The starting design was a nanobody (VHH) of 124 residues, modelled against a bacterial protein-L-isoaspartate O-methyltransferase.

Target sequence: MTELLTLTPESRVLEIGTGSGYQTAILAHLVHHVCSVERIKSLQWQARRRLKQLDLHNVSTRHGDGWQGWQARAPFDAIIVTAAPPEIPTALLAQLDDEGVLVLPVGEEHQFLKRIRRRGNEFIIDTVEAVRFVPLVKGGAGLRPGLFQVFFA

Starting binder sequence: EVQLVESGGGVVQPGGSLRLSCAASGFTFSKFSMEWVRQAPGKGPEWVSSINATGGLTLYADSVKGRFTISRDNSKNTLYLQMNSLRPEDTALYYCARGEGGDGFRISNGPDYSSQGTLVTVSS

Here is the predicted structure of the unmutated complex.
């Protein structure tokens, strides 16, 4: 996934799904700045601690809804998503800088890795390969009675 | 009930142009993203292009980039596909599809509705 992003040391990157912080730390060594969003509060907290222990100062982490990206820090040169939404989130497309690249898995039972390049208000989509990632669950949006979607996506 | 009626297909020579239309009814057209999907003879469905509800954002498969332009007229409940520089490999049955309402683009691998589609044949 990372090689599909066309990263440079000047890149500003959004990562959706901080997880353990392992991928975040790799990105931080390659780019200018990494903004990383994690839906699960305990995971975000643990990853933030690890990143501080590694003395990485070019990383910002946030507990939040991955579907909404991180508007306050937008735009980004690259966006990487490590969980699969059933659709391409419009907010993530809007937060790409011109010429930016978004890489994400899309689908439910049948997921495909997509590479999306921005050209103004047009987006060009390549389907790379079949994949299987955990679902990207929306925070708060339409959750009542959305408990089945929040249960353990 | 949702109804989508495609039109504008036909036979055209390579390098030619066609404009497809999709007349929509049975839902609030301006609140949904819309898509074009095609199915060539003997092949599975292939997503072509999508447009958001307002028409401000458009997505294209790499195979049609620069040749096809998706658009919509929300006052007429109509979706369009302008196809230029047509090639024999563009020969297919073309369907429009309603995306989900909300904040995402669905990349469909096939039409979600029973519709006839409109046939485009590119032959020399």
């Amino acid at each position: 996934m990372t090689e599909l992003l066309t990263l440079t040391p000047e890149s500003r990157v959004l990562e959706i799904g901080t997880g353990s912080g392992y991928q975040t730390a790799i990105l931080a060594h390659l780019v200018h700045h990494v903004c990383s969003v994690e839906r699960i509060k305990s995971l975000q907290w643990q990853a933030r601690r690890r990143l501080k222990q590694l003395d990485l100062h070019n990383v910002s982490t946030r507990h939040g809804d991955g579907w909404q990206g991180w508007q306050a820090r937008a735009p980004f040169d690259a966006i990487i998503v490590t969980a699969a939404p059933p659709e391409i989130p419009t907010a993530l497309l809007a937060q790409l800088d011109d010429e930016g690249v978004l890489v994400l898995p899309v689908g439910e039972e049948h997921q495909f890795l997509k590479r999306i390049r921005r050209r103004g208000n047009e987006f060009i989509i390549d389907t790379v390969e079949a994949v299987r990632f955990v679902p990207l669950v929306k925070g708060g949006a339409g959750l009542r009675p959305g408990l089945f979607q929040v249960f353990f996506a | 009930e949702v109804q989508l009626v495609e039109s504008g297909g036909g036979v055209v020579q390579p390098g030619g142009s066609l404009r497809l239309s999709c007349a929509a009814s049975g839902f609030t057209f301006s609140k949904f993203s819309m898509e074009w999907v095609r199915q060539a003879p003997g092949k599975g469905p292939e997503w072509v292009s999508s447009i958001n509800a307002t028409g401000g954002l458009t997505l294209y498969a790499d195979s049609v980039k620069g040749r096809f332009t998706i658009s919509r007229d929300n006052s007429k409940n109509t979706l369009y596909l302008q196809m230029n520089s047509l090639r024999p490999e563009d020969t297919a049955l073309y369907y429009c599809a309603r995306g989900e309402g909300g904040d995402g683009f669905r990349i469909s691998n096939g039409p979600d509705y029973s519709s006839q589609g409109t046939l485009v044949t590119v032959s020399s």

Every structure and binding effect described here was computed rather than measured. Residues are numbered sequentially along each chain, not by an antibody scheme.

The binder sat on two neighbouring patches. At one, its residues from Leu57 to Lys65, in and after CDR2, lay along the target strand running from Glu122 to Ile125 and paired with it through backbone hydrogen bonds. At the other, its stretch from Glu100 to Ile107 met the target loop carrying Glu87 and Ile88 and the helical residues Thr90 and Leu93. Each candidate was made by mutating the running best, initially the starting design.

The first candidate carried p.Gly104Arg, at a glycine that grazed target Trp67, Glu87, Ile88, Pro89 and Thr90. With this mutation, the complex was predicted to be less stable. The binder could not be placed reliably, possibly because a long side chain was hard to accommodate so near the target.

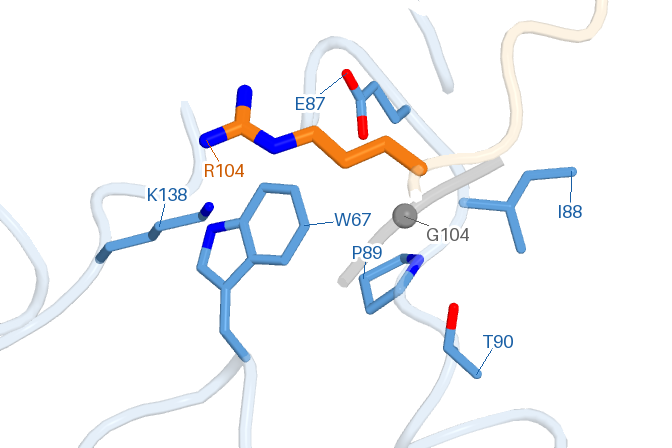
The p.Gly104Arg variant laid onto the earlier pose, with the old residue in gray, the new in orange, and target Trp67, Glu87 to Thr90 and Lys138 in blue. The close-ups each come from a single predicted structure, whose polar contacts are dashed; the discussion ignores those that don't recur across predictions.

The mutation p.Gly104Val put a shorter, uncharged side chain at the same site. Predicted affinity declined from the running best. The pose was again uncertain, but the result suggested that arginine's charge was not the whole difficulty.

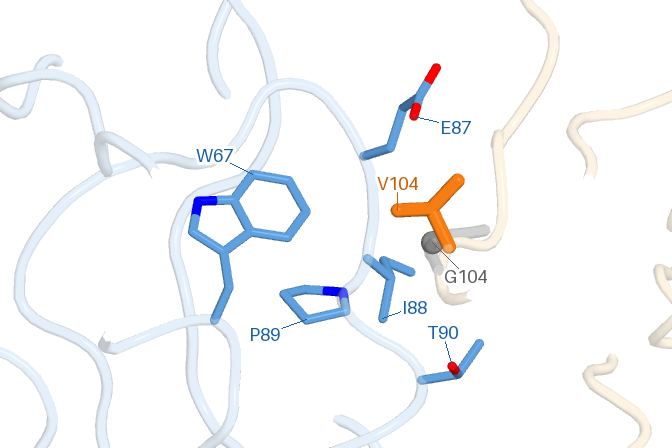
The p.Gly104Val site with target Trp67 and Glu87 to Thr90.

The next candidate combined p.Leu57Ser, p.Leu59Asp and p.Ile107Tyr. Binder Leu57 had rested on target Phe123, binder Leu59 on target Leu93, Phe123 and Ile125, and binder Ile107 on target Ile88. The combination left a far weaker predicted binder, with no dependable pose. Polar residues facing a hydrophobic surface were a plausible cause, although no single mutation could be blamed.

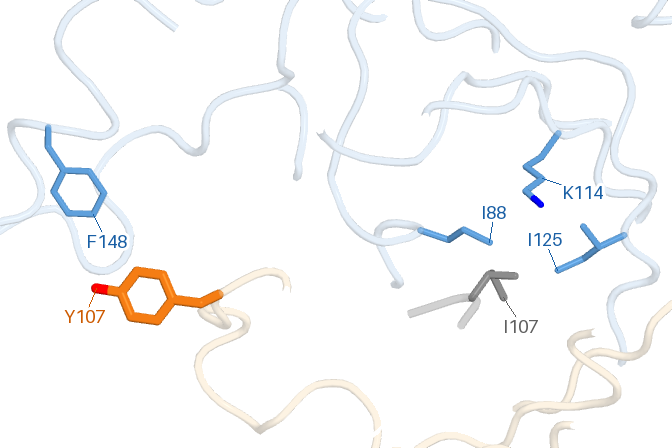
The p.Ile107Tyr site, laid onto the earlier pose, with target Ile88, Lys114, Ile125 and Phe148.

In CDR2, p.Thr58Lys replaced a threonine whose backbone hydrogen-bonded to those of target Asn121 and Phe123. The modelled complex became more stable, and this candidate became the running best. The lysine made the same bonds, so the contacts did not explain the gain. Attraction to the nearby target Glu122 was conceivable, but no salt bridge appeared.

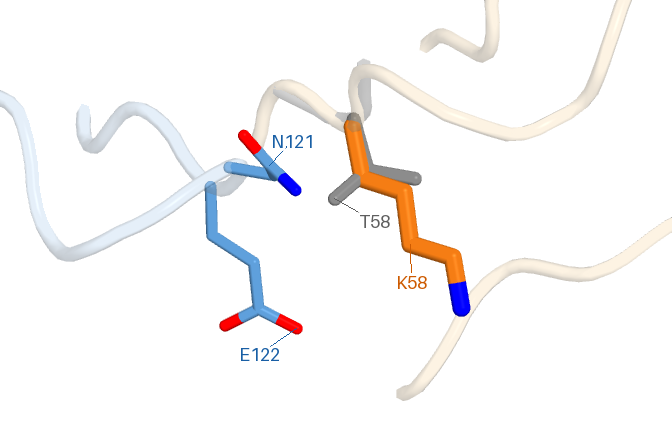
The p.Thr58Lys site beside target Asn121 and Glu122.

With binder Lys58 in place, p.Gly104Val again replaced the glycine that skimmed target Trp67 and Glu87 to Thr90. Computed affinity fell far below the running best. The valine lay against target Trp67 and Glu87, with a backbone hydrogen bond to target Thr90, but binder Asp103 lost its contact with target Trp67 and its salt bridge to target Lys138. The added bulk seemed to gain contacts at its neighbour's expense.

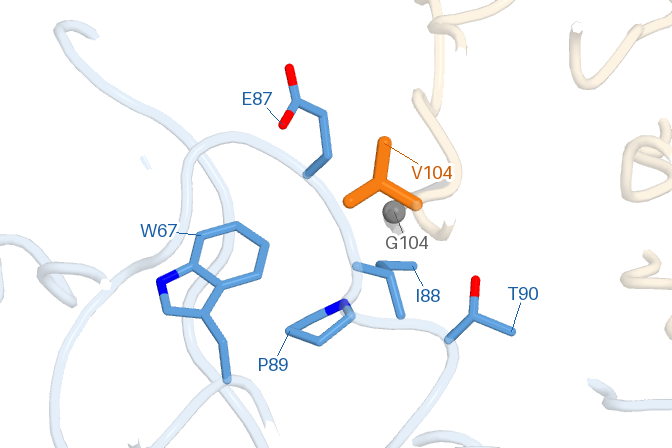
The p.Gly104Val mutation among target Trp67, Glu87, Ile88, Pro89 and Thr90.

Another candidate joined p.Gly56Asn, p.Gly104Arg and p.Ile107Phe. The original residues had, respectively, brushed target Asn121, skimmed the target patch around Pro89, and leaned on target Ile88. The result was expected to be a much weaker binder, and no trustworthy pose emerged. The arginine, already unfavorable alone, probably contributed, but the other mutations' effects were unresolved.

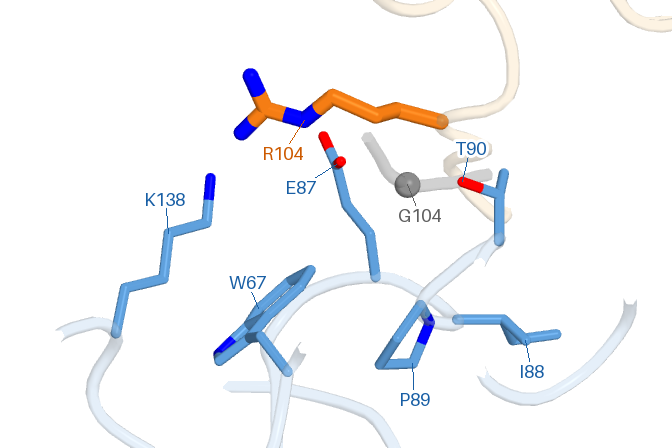
The p.Gly104Arg site of this variant, laid onto the earlier pose, with target Trp67, Glu87 to Thr90 and Lys138.

The mutation p.Leu59Met altered the CDR2 leucine lying against target Leu93, Phe123 and Ile125. Once the binder acquired it, the complex was computed to be less stable. Methionine kept the other contacts but lost target Phe123, suggesting that branched leucine filled this hydrophobic site better than a flexible, unbranched chain.

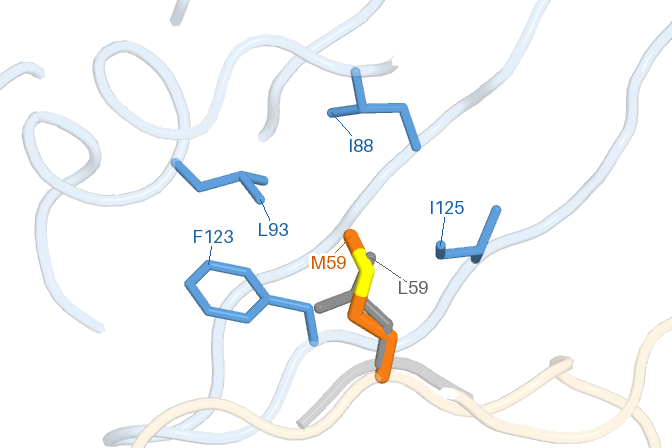
The p.Leu59Met site with target Ile88, Leu93, Phe123 and Ile125.

Next, p.Gly104Leu placed a larger aliphatic group where glycine had lightly met target Trp67 and Glu87 to Thr90. Predicted affinity showed a large decline from the running best. No reliable pose was available to interpret, though crowding remained a reasonable inference.

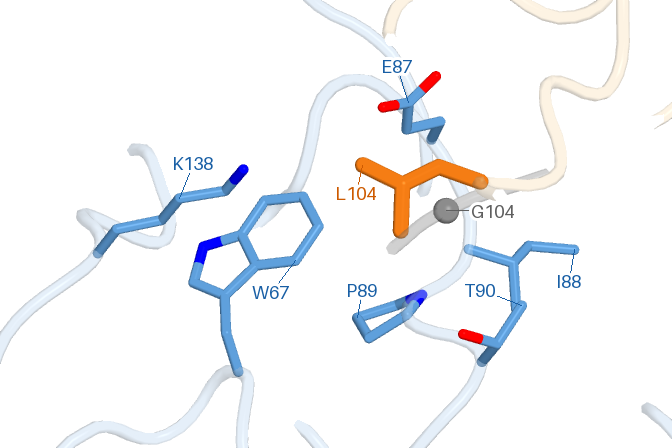
The p.Gly104Leu site with target Trp67, Glu87 to Thr90 and Lys138.

One position along, p.Phe105Leu replaced a residue that contacted target Thr90 and Leu93 and shared a backbone hydrogen bond with target Ile88. It left the binder weaker in the prediction. Leucine kept the bond and the contact with target Thr90 but no longer reached target Leu93, a difference that did not by itself establish the cause.

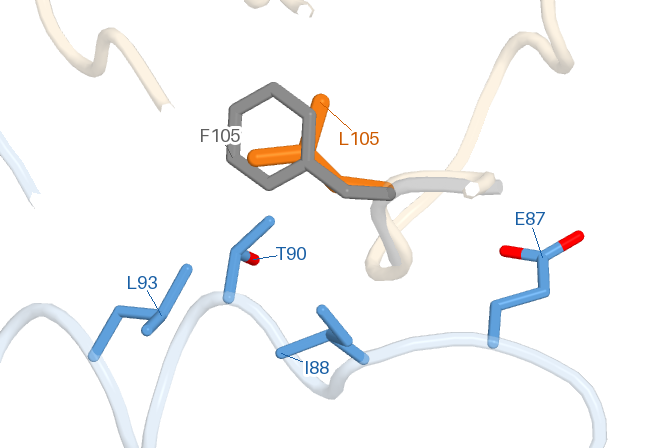
The p.Phe105Leu site with target Glu87, Ile88, Thr90 and Leu93.

The mutation p.Phe105Tyr added a hydroxyl to the same ring beside target Thr90 and Leu93. With it, the complex was predicted to be far less stable. Tyrosine retained the phenylalanine's contacts, which therefore offered no explanation. Its hydroxyl may have been costly to bury in nonpolar surroundings.

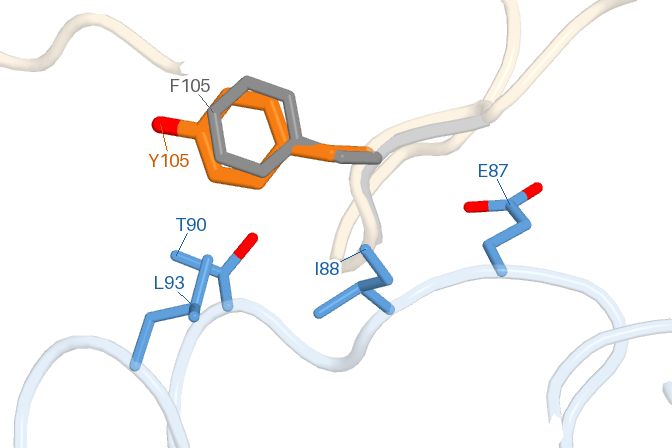
The p.Phe105Tyr site with target Glu87, Ile88, Thr90 and Leu93.

With p.Phe105Ile, the ring resting on target Thr90 and Leu93 gave way to a beta-branched side chain. Computed affinity improved on the running best, and the mutation was carried forward alongside p.Thr58Lys. Like leucine, isoleucine bonded to the backbone of target Ile88 and touched target Thr90 without reaching Leu93, so that last contact was dispensable. Since contacts did not distinguish the isomers, branching near the backbone may have improved the fit or steadied an extended conformation.

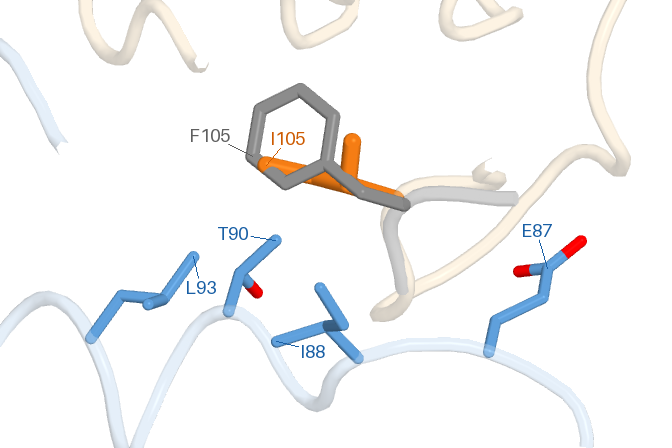
The p.Phe105Ile site with target Glu87, Ile88, Thr90 and Leu93.

The following candidate carried p.Arg106Tyr, at an arginine that lay against target Glu87. The mutation made for a far weaker modelled binder. Tyrosine only grazed the glutamate, so the loss probably reflected poorer packing and the removal of a positive charge beside an acidic group.

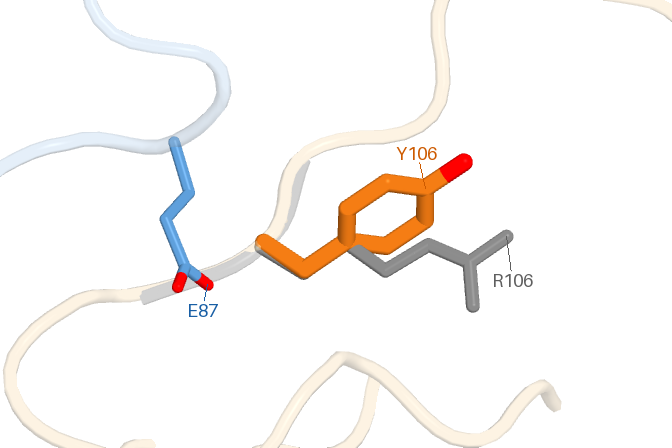
The p.Arg106Tyr site beside target Glu87.

The mutation p.Ile105Pro replaced the isoleucine that touched target Thr90 and bonded to the backbone of target Ile88. With proline there, the complex was expected to be much less stable, and its arrangement was uncertain. Proline lacks an amide hydrogen and restricts the backbone, either of which could have disrupted that pairing.

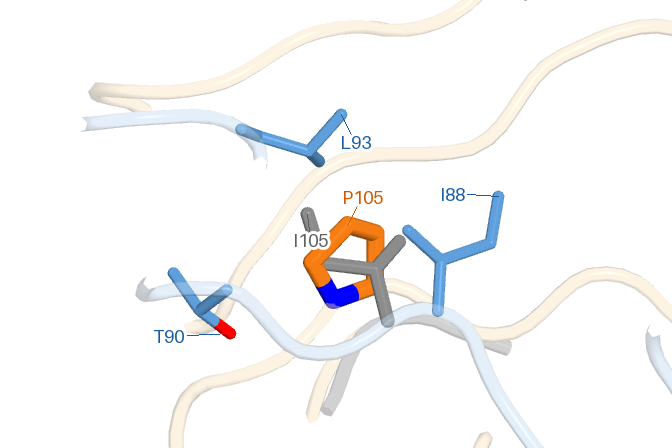
The p.Ile105Pro site with target Ile88, Thr90 and Leu93.

A further candidate combined p.Phe32Tyr in CDR1 with p.Glu100Ser and p.Gly110Ser. Binder Phe32 and Gly110 had no persistent target contact, whereas binder Glu100 lay against the likewise acidic target Glu87 and shared a backbone hydrogen bond with it. Predicted affinity rose above the running best, and all three mutations were retained. Binder Ser100 hydrogen-bonded to target Glu87, while the other new residues still made no steady contact. Relief of charge repulsion was a plausible reason, but no candidate isolated it.

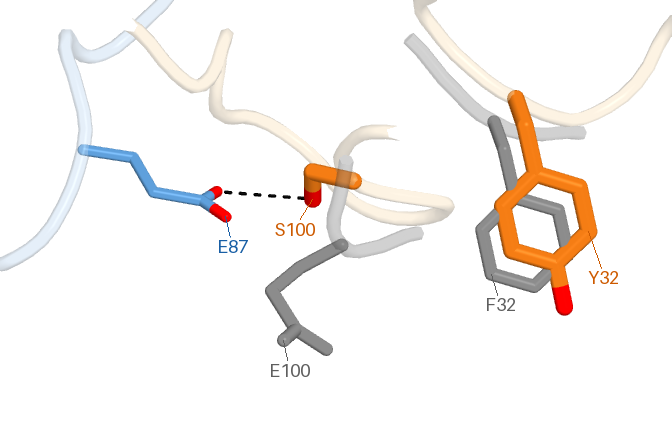
The p.Glu100Ser and p.Phe32Tyr sites with target Glu87.

Then came p.Leu57Ile, p.Lys58Thr and p.Asp103Gly together. The leucine had touched target Phe123, the lysine's backbone had paired with target Asn121 and Phe123, and the aspartate had engaged target Trp67, Thr90 and Lys138. These mutations left a weaker predicted binder. Binder Ile57 still met target Phe123, but binder Leu59 no longer did, and binder Thr58 lacked the bond to target Asn121. Binder Gly103 kept the backbone bonds to target Thr90 while losing target Trp67 and the salt bridge to target Lys138. Any of these losses, or the reversal of p.Thr58Lys itself, could have contributed.

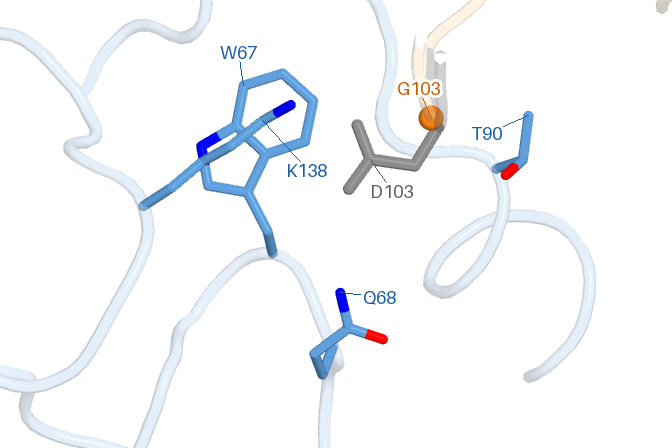
The p.Asp103Gly site with target Trp67, Gln68, Thr90 and Lys138.

On the updated running best, p.Gly104Leu again replaced the glycine bordering target Trp67 and Glu87 to Thr90. The resulting complex was computed to be far less stable. The new leucine rested on target Trp67 and Glu87, and binder Leu57 reached target Thr90, but binder Asp103 lost touch with target Trp67. As with valine, the side chain appeared to disturb its neighbour.

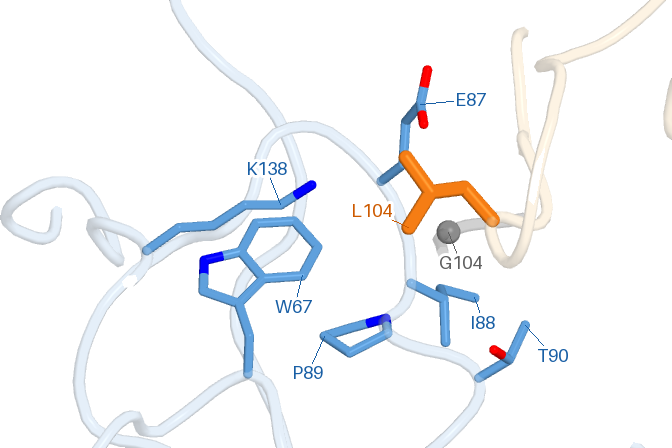
The p.Gly104Leu mutation among target Trp67, Glu87 to Thr90 and Lys138.

The mutation p.Gly104Tyr introduced an aromatic ring at that same lightly contacting glycine. Modelled affinity dropped far below the running best. Tyrosine lay against target Trp67, Glu87 and Lys138 and hydrogen-bonded to that lysine, while binder Leu57 gained target Thr90. Binder Asp103, however, lost both target Trp67 and its salt bridge, suggesting that the ring had taken over its partners without making up the cost.

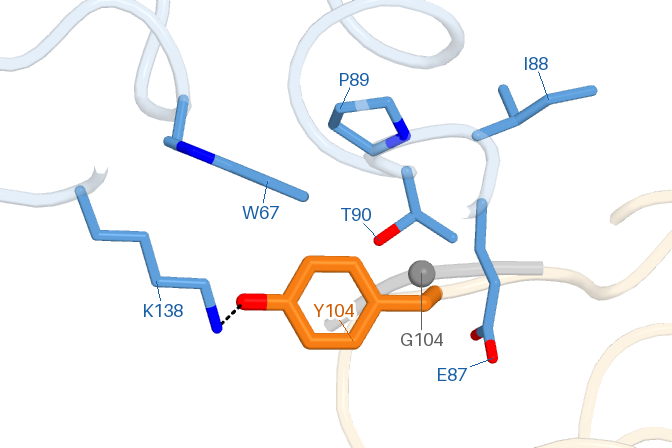
The p.Gly104Tyr site with target Trp67, Glu87 to Thr90 and Lys138.

The best design overall carried p.Phe32Tyr, p.Thr58Lys, p.Glu100Ser, p.Phe105Ile and p.Gly110Ser. Its predicted binding was far better than that of the start, and its interface was modelled with confidence.

Final binder sequence: EVQLVESGGGVVQPGGSLRLSCAASGFTFSKYSMEWVRQAPGKGPEWVSSINATGGLKLYADSVKGRFTISRDNSKNTLYLQMNSLRPEDTALYYCARGSGGDGIRISNSPDYSSQGTLVTVSS

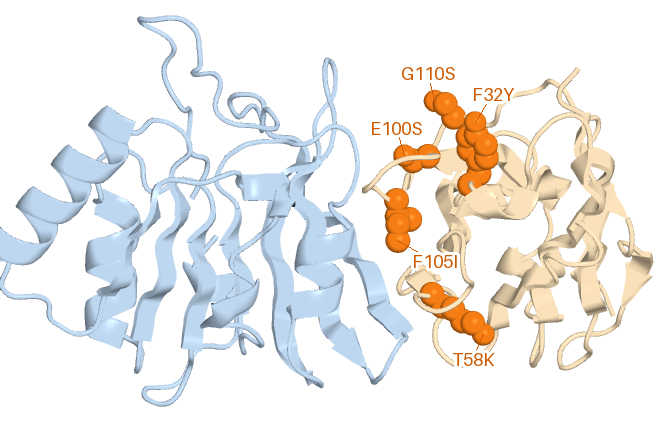
The whole final complex, with the target in pale blue, the binder in pale orange and the side chains that differ from the start as orange spheres.

Along the target strand, the predictions favored backbone pairing through binder Lys58, Tyr60 and Asp62, with the aspartate also forming a salt bridge to target Arg117. Hydrophobic binder residues Trp47, Leu57 and Leu59 together covered target Leu93, Phe123 and Ile125. Lysine was preferred to threonine at binder position 58, and leucine to methionine at 59.

At the other patch, they favored binder Asp103 against target Trp67 and Lys138, followed by glycine at 104, isoleucine at 105 with its backbone bonded to target Ile88, and arginine at 106 beside target Glu87. Binder Ile107 added packing against target Ile88, Lys114 and Ile125, and a small, neutral hydrogen-bonding residue at binder position 100 was supported only as part of a combination. In the binder, the predictions argued against every side chain tried at 104, against leucine, tyrosine or proline at 105, and against tyrosine at 106. With less certainty, because the mutations came in groups, they also disfavored polar residues at 57 and 59, aromatic residues at 107 and loss of the aspartate at 103.